# Nanobody changes against a DUF4429 domain-containing protein

The target is a DUF4429 domain-containing protein from unclassified Thermoplasmata.

Target sequence: MPDIIMEINAKKADIILYDNKIKINRRKRGGILGGIPQERVLMLKDISNVNFTPVLRFRTVYGFIQFVIKGAENRQYSGDPREYREVDSDENVVTFGYKEMPVFEGLRDAV

Starting nanobody, numbered sequentially along the chain: EVQLVESGGGVVQPGGSLRLSCVASRITFSNVNSAWYRQTPGNQRDWLATILSSGTIFYADSVKGRFTVSRDNAKNTVYLQMNSLRPEDTALYYCRDIPNNYWGQGTLVTVSS

Backbone model:
């Protein structure tokens, strides 16, 4: 049984980092773009790196963390706020607000 | 060889406090991530808290507000301060070095009325 490294209870998702995987459990959202799973399990061995876009207070309204998957086509994001729909509907991405940013910085550093 | 030694366990009444220590050899805690776990017989280990090399700390919901992790880099020691202890906190407590998966032998905490 893998051990837990950290748990994150965020506005859009609960995230558990284990020794060998990341489990993302997304909350159901009204008006949310369909097609991405509520539960996503990513094996750490399959992740090549993590892309991180911070929230810039008074300039942007969200940040995100993207888990880049080895050998797959991964969407590339510039961090432009107009990309929100695409970013928020990506199964390998979790968006977050300003208050949550330190927690997701910790997740970035742990992966 | 890396050694982690937990200490500070003992018997305490409900509502009491204990401070556990984890002392390491051959690693420097400020360079690694460390975590605290506990285990009762026949059960999986429960994750309690993680301190990153950066100093950022994460807690399990079950212990938030009662347990506090800290690190003393001069003593190469990680601590778990446990307050408001409950009988369900009775367990063998372990520290762990991540990602190297080094574990101590544990220190026993008993909370009994």
């Amino acid at each position: 049984m893998p051990d837990i490294i950290m748990e994150i209870n965020a506005k859009k998702a609960d995230i558990i980092l284990y020794d060998n995987k990341i489990k993302i459990n997304r909350r159901k959202r009204g008006g949310i773009l369909g097609g991405i799973p509520q539960e996503r399990v990513l094996m750490l061995k399959d992740i090549s790196n993590v892309n991180f876009t911070p929230v810039l207070r008074f300039r942007t309204v969200y940040g995100f963390i993207q888990f880049v998957i080895k050998g797959a086509e991964n969407r590339q994001y510039s961090g432009d706020p107009r990309e929100y729909r695409e970013v928020d509907s990506d199964e390998n991405v979790v968006t977050f607000g300003y208050k949550e940013m330190p927690v997701f910085e910790g997740l970035r550093d742990a992966v | 060889e890396v050694q982690l030694v937990e200490s500070g366990g003992g018997v305490v009444q409900p509502g009491g406090s204990l401070r556990l220590s984890c002392v390491a050899s051959r690693i420097t805690f400020s360079n690694v991530n460390s975590a605290w776990y506990r285990q009762t017989p026949g059960n999986q280990r429960d994750w309690l808290a993680t301190i990153l090399s950066s100093g950022t700390i994460f807690y399990a919901d079950s212990v938030k507000g009662r347990f506090t992790v800290s690190r003393d880099n001069a003593k190469n020691t990680v601590y778990l301060q446990m307050n408001s202890l409950r009988p369900e906190d009775t367990a063998l407590y372990y520290c762990r070095d991540i990602p190297n998966n080094y574990w101590g032998q544990g220190t026993l905490v008993t909370v009994s009325s």

All structures and effects here come from a structure prediction model, not from measurement, and real binding may differ.

## R96N

Carrying R96N, the binder is probably far weaker than the parent (the best design so far, here the starting nanobody). In the parent, Arg96 of CDR3 forms a salt bridge with Asp19 in a target loop. Asparagine is shorter and uncharged, and the mutant has no reliable docked position, which suggests that this charge pair anchors the complex. Arg96 stays.

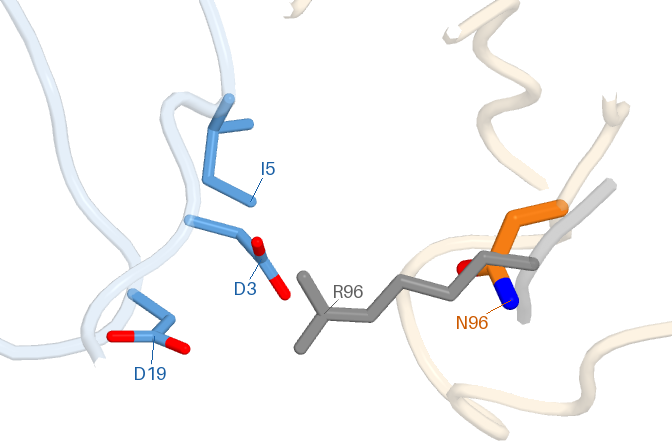
R96N beside target Asp3, Ile5 and Asp19, with the old side chain in gray, the new one in orange and target residues in blue. Throughout, dashed lines are the polar contacts of just the one model drawn; a bond that most other predictions lack is treated as absent in the text.

## I98F

With I98F introduced, the predicted affinity holds about steady. Ile98 in CDR3 rests against Ile5 on a target strand, and phenylalanine does the same, while binder Leu52 picks up a contact with target Met6. Either hydrophobic side chain seems able to cover Ile5, with no evident benefit from the larger ring. The parent keeps Ile98.

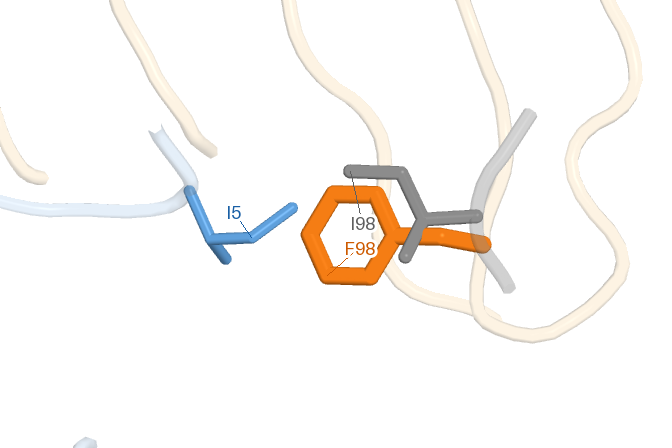
I98F next to target Ile5.

## N33H

In the model, N33H leaves the binder about as sticky toward the target as the parent. Asn33 in CDR1 has no lasting contact with the target. Histidine reaches a little further but only grazes Asp109 and Ala110 on the target helix, apparently too lightly to matter. The change is not taken up here.

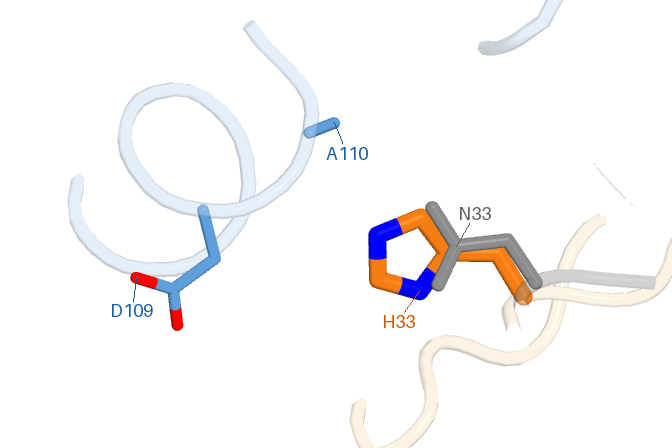
N33H near target Asp109 and Ala110.

## R96Y

The R96Y mutant is expected to bind far more weakly than the parent. The salt bridge from binder Arg96 to target Asp19 is again removed, and again the model cannot place the binder with confidence. Tyrosine offers bulk and a hydroxyl group, so its failure alongside asparagine points to positive charge as the likely requirement. The parent is unchanged.

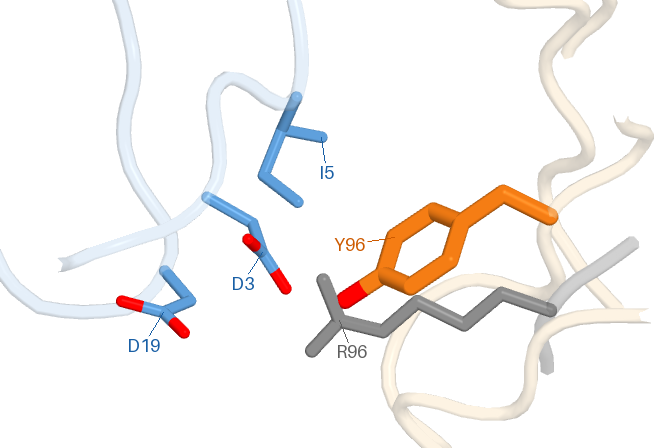
R96Y with target Asp3, Ile5 and Asp19.

## F58N + R96Q + I98W

With F58N + R96Q + I98W introduced, computed affinity falls steeply. No dependable complex forms. The changes remove the CDR2 ring that lies against target Met6, Ile8, Val103 and Gly106, neutralize the partner of target Asp19, and enlarge the side chain facing target Ile5. Losing Arg96 could be enough, given the single mutants, so little can be said of the other changes. None is kept.

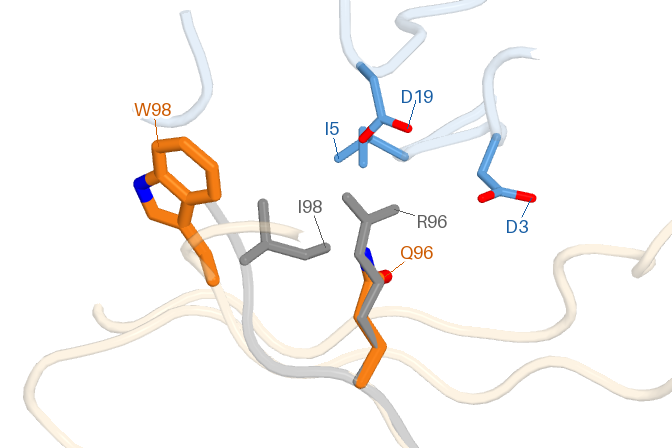
I98W and R96Q laid onto the parent's pose, near target Asp3, Ile5 and Asp19.

## L52A

L52A makes the modelled binder less sticky toward the target. Leu52 in CDR2 sits against Gly106 of the target helix. Alanine falls short of it, and binder Phe58 loses touch with Gly106 too. Glycine leaves the helix surface open, and a sizeable nonpolar side chain is probably needed to cover it. Leu52 remains.

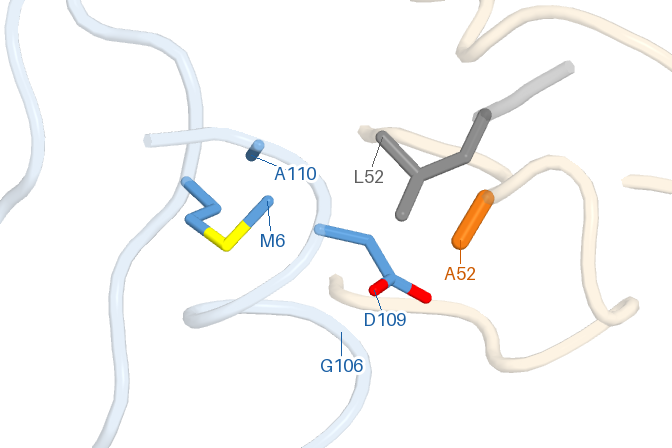
L52A facing target Met6, Gly106, Asp109 and Ala110.

## T56H

Carrying T56H, the binder is probably stronger than the parent. Thr56 in CDR2 makes no consistent contact, whereas histidine hydrogen-bonds to the backbone of target Pro102 and lies along Pro102, Glu105 and Gly106. Binder Leu52 also gains contacts with target Met6 and Ala110. A flat ring with a polar nitrogen seems well suited to this face of the helix. This mutant becomes the parent.

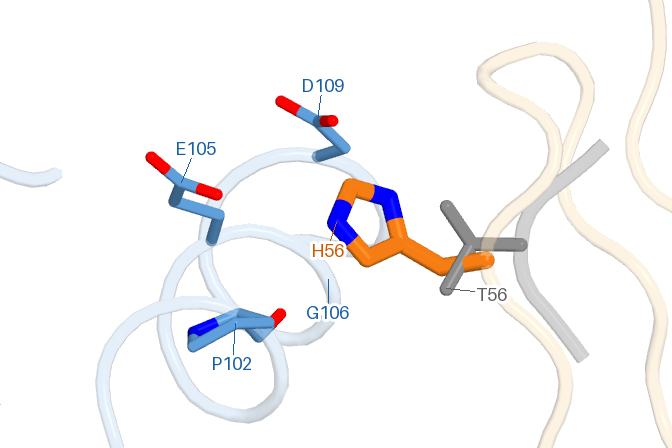
T56H against target Pro102, Glu105, Gly106 and Asp109.

## H56I + I57E + F58M

With H56I + I57E + F58M introduced, the predicted affinity drops sharply. In CDR2, Ile56 touches only target Pro102 and cannot make the histidine's hydrogen bond. Met58 holds target Met6 and Val103 but gives up Ile8 and Gly106, and position 57 stays out of contact. Binder Leu52 also slips off target Met6 and Ala110. Thinner packing across the loop is a plausible cause, though no single change can be blamed. The parent stands.

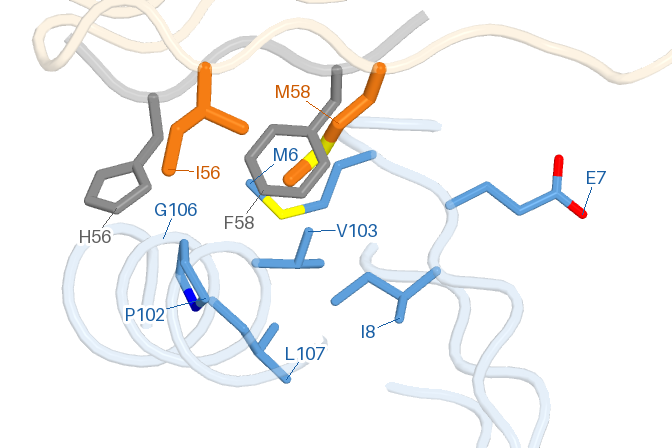
F58M and H56I near target Met6, Ile8, Pro102, Val103 and Gly106.

## F58Y

In the prediction, F58Y renders the binder stickier toward the target. Like phenylalanine, Tyr58 nestles against target Met6, Ile8 and Val103, where the strand meets the helix, and it adds a hydrogen bond to the Val103 backbone. That bond appears to outweigh the loss of its contact with target Gly106 and of the one between binder Leu52 and target Ala110. Tyr58 joins His56 in the new parent.

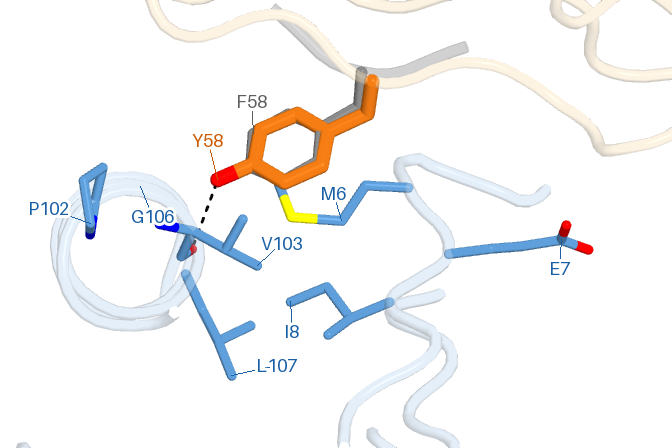
F58Y among target Met6, Ile8, Val103 and Gly106.

## I57R

The I57R mutant is probably a weaker binder than the parent. Neither isoleucine nor arginine at this CDR2 position keeps any contact with the target, so the contacts do not explain the loss. An indirect effect on the neighboring His56 and Tyr58 is possible but unproven. Ile57 is retained.

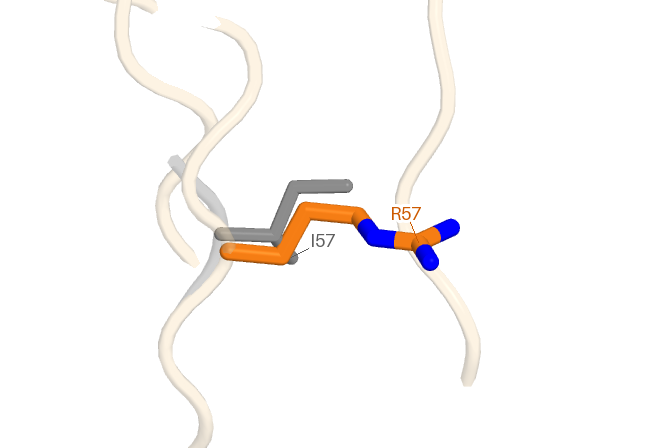
I57R, with no target residue close enough to be drawn.

## H56F + Y58H + I98V

With H56F + Y58H + I98V introduced, modelled affinity falls a long way. Phe56 spreads over target Met6, Pro102, Val103 and Gly106 but lacks the hydrogen bond to Pro102. His58 lets go of target Ile8 and bonds to the backbone of Glu7 instead of Val103. Val98 still meets target Ile5. Elsewhere, binder Arg96 gains a salt bridge to target Asp3 and binder Leu52 leaves target Met6.

The new contacts may be poor substitutes for the hydrogen bonds to the helix, although the changes cannot be judged separately. All are dropped.

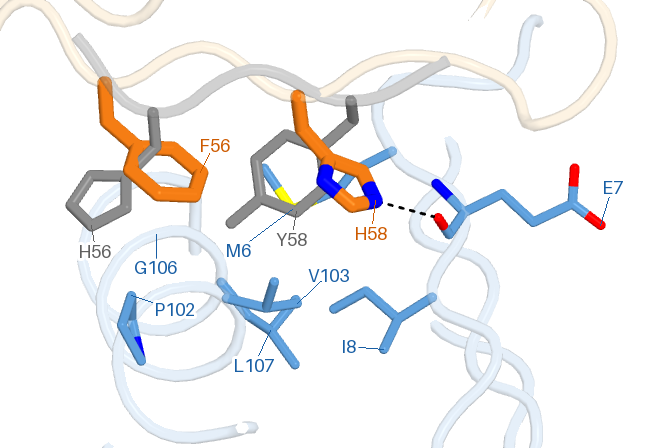
Y58H and H56F near target Met6, Glu7, Ile8, Pro102 and Val103.

## H56V

H56V renders the binder less sticky in the model. Valine only brushes target Pro102, giving up the histidine's hydrogen bond and its packing along the helix, and binder Leu52 loses target Met6. Valine resembles the original threonine in shape, which supports the idea that this position benefits from histidine's reach and polar ring. His56 stays.

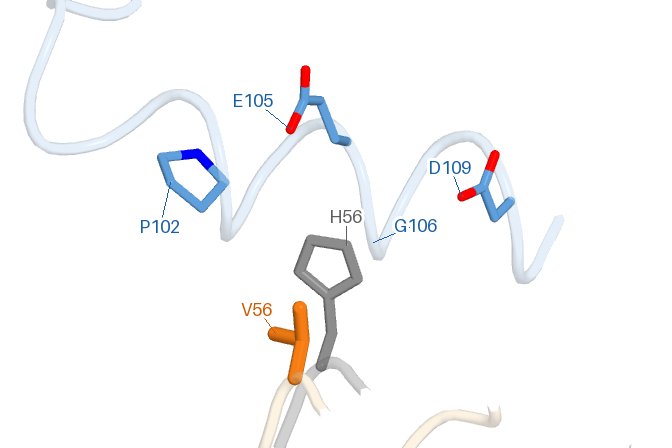
H56V beside target Pro102, Glu105, Gly106 and Asp109.

## S54G + Y58R + R96Q

Carrying S54G + Y58R + R96Q, the binder is probably much weaker than the parent. The model finds no trustworthy arrangement for the pair. Ser54 in CDR2 only skims target Asp109, but Tyr58 covers a hydrophobic patch and Arg96 pairs with target Asp19. Every mutant lacking Arg96 has failed to dock convincingly, so that change alone might account for this result. The parent carries on unaltered.

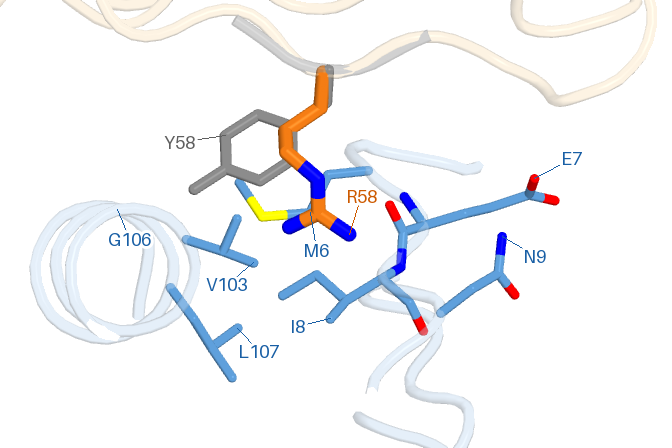
Y58R laid onto the parent's pose, near target Met6, Ile8, Val103 and Gly106.

## H56V + Y58F + I98V

With H56V + Y58F + I98V introduced, the expected affinity falls markedly. Val56 has no stable hold on the target. Phe58 keeps target Met6, Ile8 and Val103 but loses the backbone hydrogen bond, Val98 stays on target Ile5, and binder Leu52 leaves target Met6. Valine at 56 and phenylalanine at 58 each compare poorly with the parent's residue in single mutants, so their costs may add up. The share of Val98 is unknown, and nothing is kept.

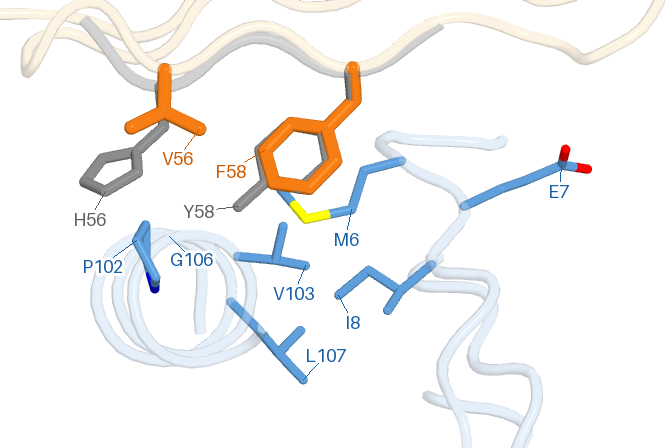
Y58F and H56V near target Met6, Ile8, Pro102 and Val103.

## N31D + N33H + P99N

Together, N31D + N33H + P99N make the binder stickier in the prediction. In CDR1, His33 hydrogen-bonds to the backbone of target Asp109, where Asn33 only grazed Ala110. Position 31 in CDR1 and position 99 in CDR3 are out of contact both before and after. Framework Asp61 comes close to target Glu7, a potentially repulsive pairing.

The new hydrogen bond is a tempting explanation, but N33H alone made no difference in the starting design. It may depend on the altered CDR2 or on the accompanying changes. All three pass into the new parent.

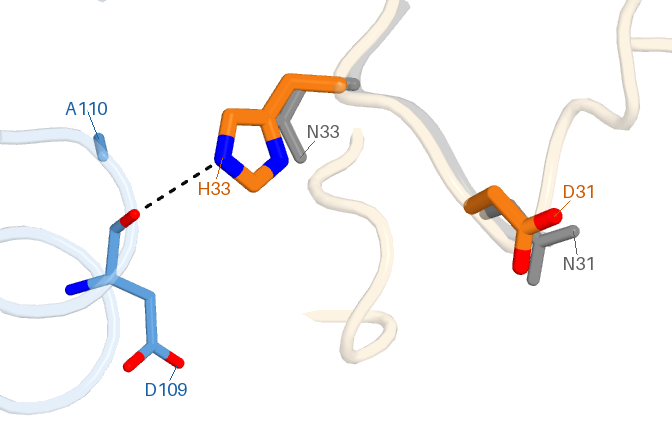
N33H and N31D, with target Asp109 and Ala110.

## L52M + S54Q + Y58A

The L52M + S54Q + Y58A mutant is predicted to bind far more weakly than the parent. Met52 keeps target Met6 and Gly106 and adds Ala110, while Gln54, like serine, hardly reaches target Asp109. Ala58 retains only target Met6, abandoning Ile8, Val103 and the hydrogen bond. Binder His56 loses its bond to target Pro102, and binder Asp61 moves away from target Glu7. The missing ring is the likeliest cause, though it is not isolated here. The mutant is set aside.

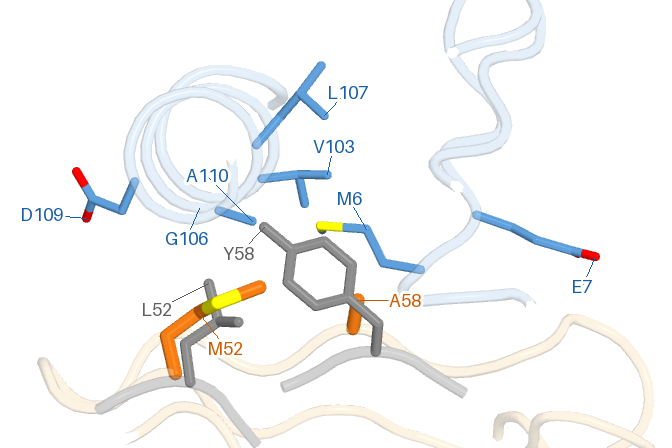
Y58A and L52M near target Met6, Val103, Gly106 and Ala110.

## T50F + S54Y + H56N

With T50F + S54Y + H56N introduced, computed affinity falls heavily. The binder has no convincing position on the target. In the parent's CDR2, Thr50 hydrogen-bonds to the backbone of target Ile5, Ser54 lies at the rim by target Asp109, and His56 bonds to target Pro102. Phenylalanine cannot replace the threonine hydroxyl, the added rings may crowd the interface, and asparagine offers less packing surface. Any of these could contribute, and the parent is retained.

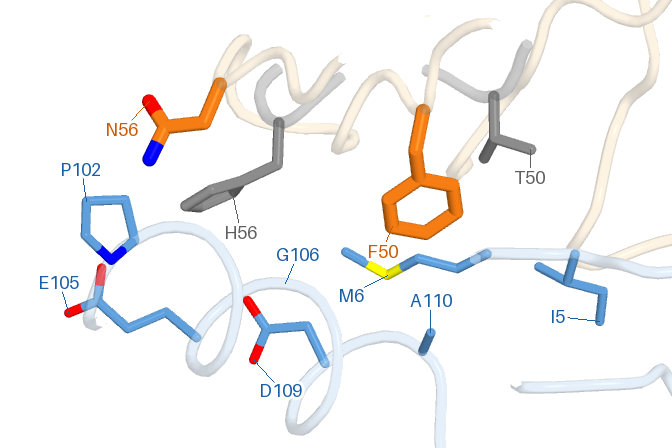
T50F and H56N with target Ile5, Met6, Pro102 and Gly106.

## H33D

In the model, H33D renders the binder far less sticky toward the target. The hydrogen bond to the backbone of target Asp109 disappears, Asp33 finds no other partner, and binder His56 stops packing against target Pro102. A negative charge near Asp109 is probably unwelcome, so the drop may reflect repulsion as well as the lost bond. His33 stays.

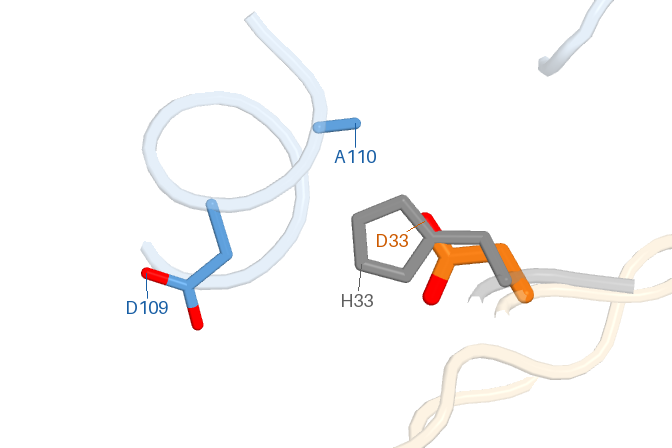
H33D near target Asp109 and Ala110.

## Y58R

Carrying Y58R, the binder is probably far weaker than the parent. Arginine lies against target Ile5 and Met6, leaving Ile8, Val103 and the backbone hydrogen bond behind. Binder His56 loses both its bond and its packing with target Pro102, and binder Asp61 parts from target Glu7. A flexible, charged side chain seems ill suited to this hydrophobic patch and may unsettle the rest of CDR2. Tyr58 is kept.

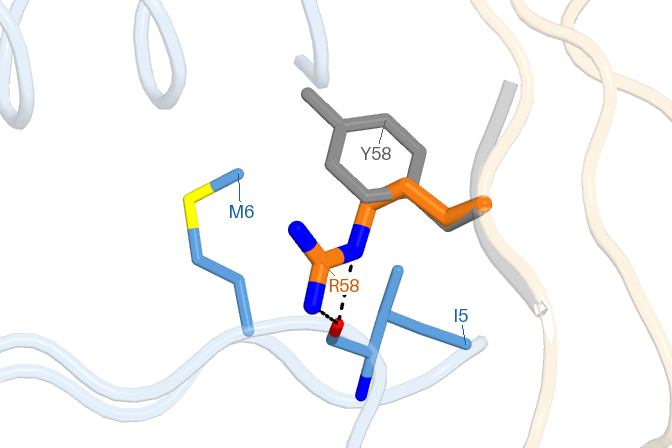
Y58R near target Ile5 and Met6, with the old binder laid onto the new pose.

## The final design

The best design carries N31D + N33H + T56H + F58Y + P99N. It is predicted to bind far better than the starting nanobody, and its interface is modelled with confidence.

Final sequence: EVQLVESGGGVVQPGGSLRLSCVASRITFSDVHSAWYRQTPGNQRDWLATILSSGHIYYADSVKGRFTVSRDNAKNTVYLQMNSLRPEDTALYYCRDINNNYWGQGTLVTVSS

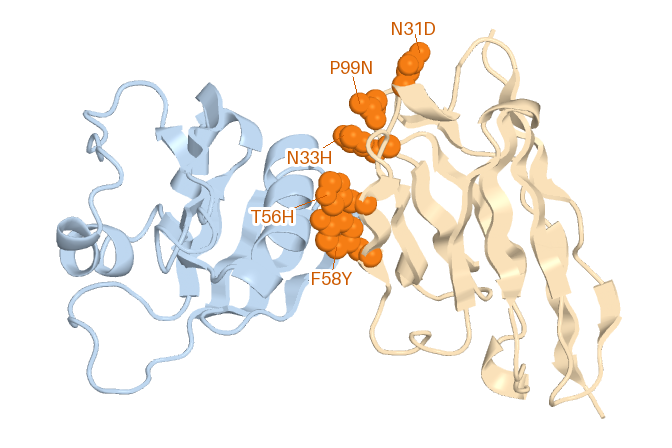
The whole final complex, with the target in pale blue, the binder in pale orange and the side chains that differ from the start as orange spheres.

## What the target wants from a binder

The predictions favor a binder that spans the target's N-terminal strand and the helix from Pro102 to Ala110, while pairing a positive charge with target Asp19. Arg96 supplies that charge, and no neutral replacement tried gives a reliable complex.

Along the helix, they favor rings that both pack and hydrogen-bond to the backbone: His56 at target Pro102, and Tyr58 at target Val103, where it also covers Met6 and Ile8. His33 at target Asp109 fits this pattern, though its advantage over asparagine is not isolated. Binder position 52 appears to need a leucine-sized hydrophobic group over target Gly106, and position 98 accepts isoleucine or phenylalanine against target Ile5.

The framework contacts are never varied, so their importance is inferred from the structure alone. Binder Tyr37 and Trp47 hydrogen-bond to the backbone of target Ile4 and Ile5, respectively, and Thr50 of CDR2 also bonds to Ile5. Binder Arg45 and Trp103 meet target Asp3, Gln44 touches target Met1, and Asp61 bonds to target Asn9 despite the nearby Glu7.

In the binder, the predictions argue against losing the charge at 96, placing aspartate at 33, shrinking 52 to alanine, putting valine at 56, or introducing arginine at 57 or 58.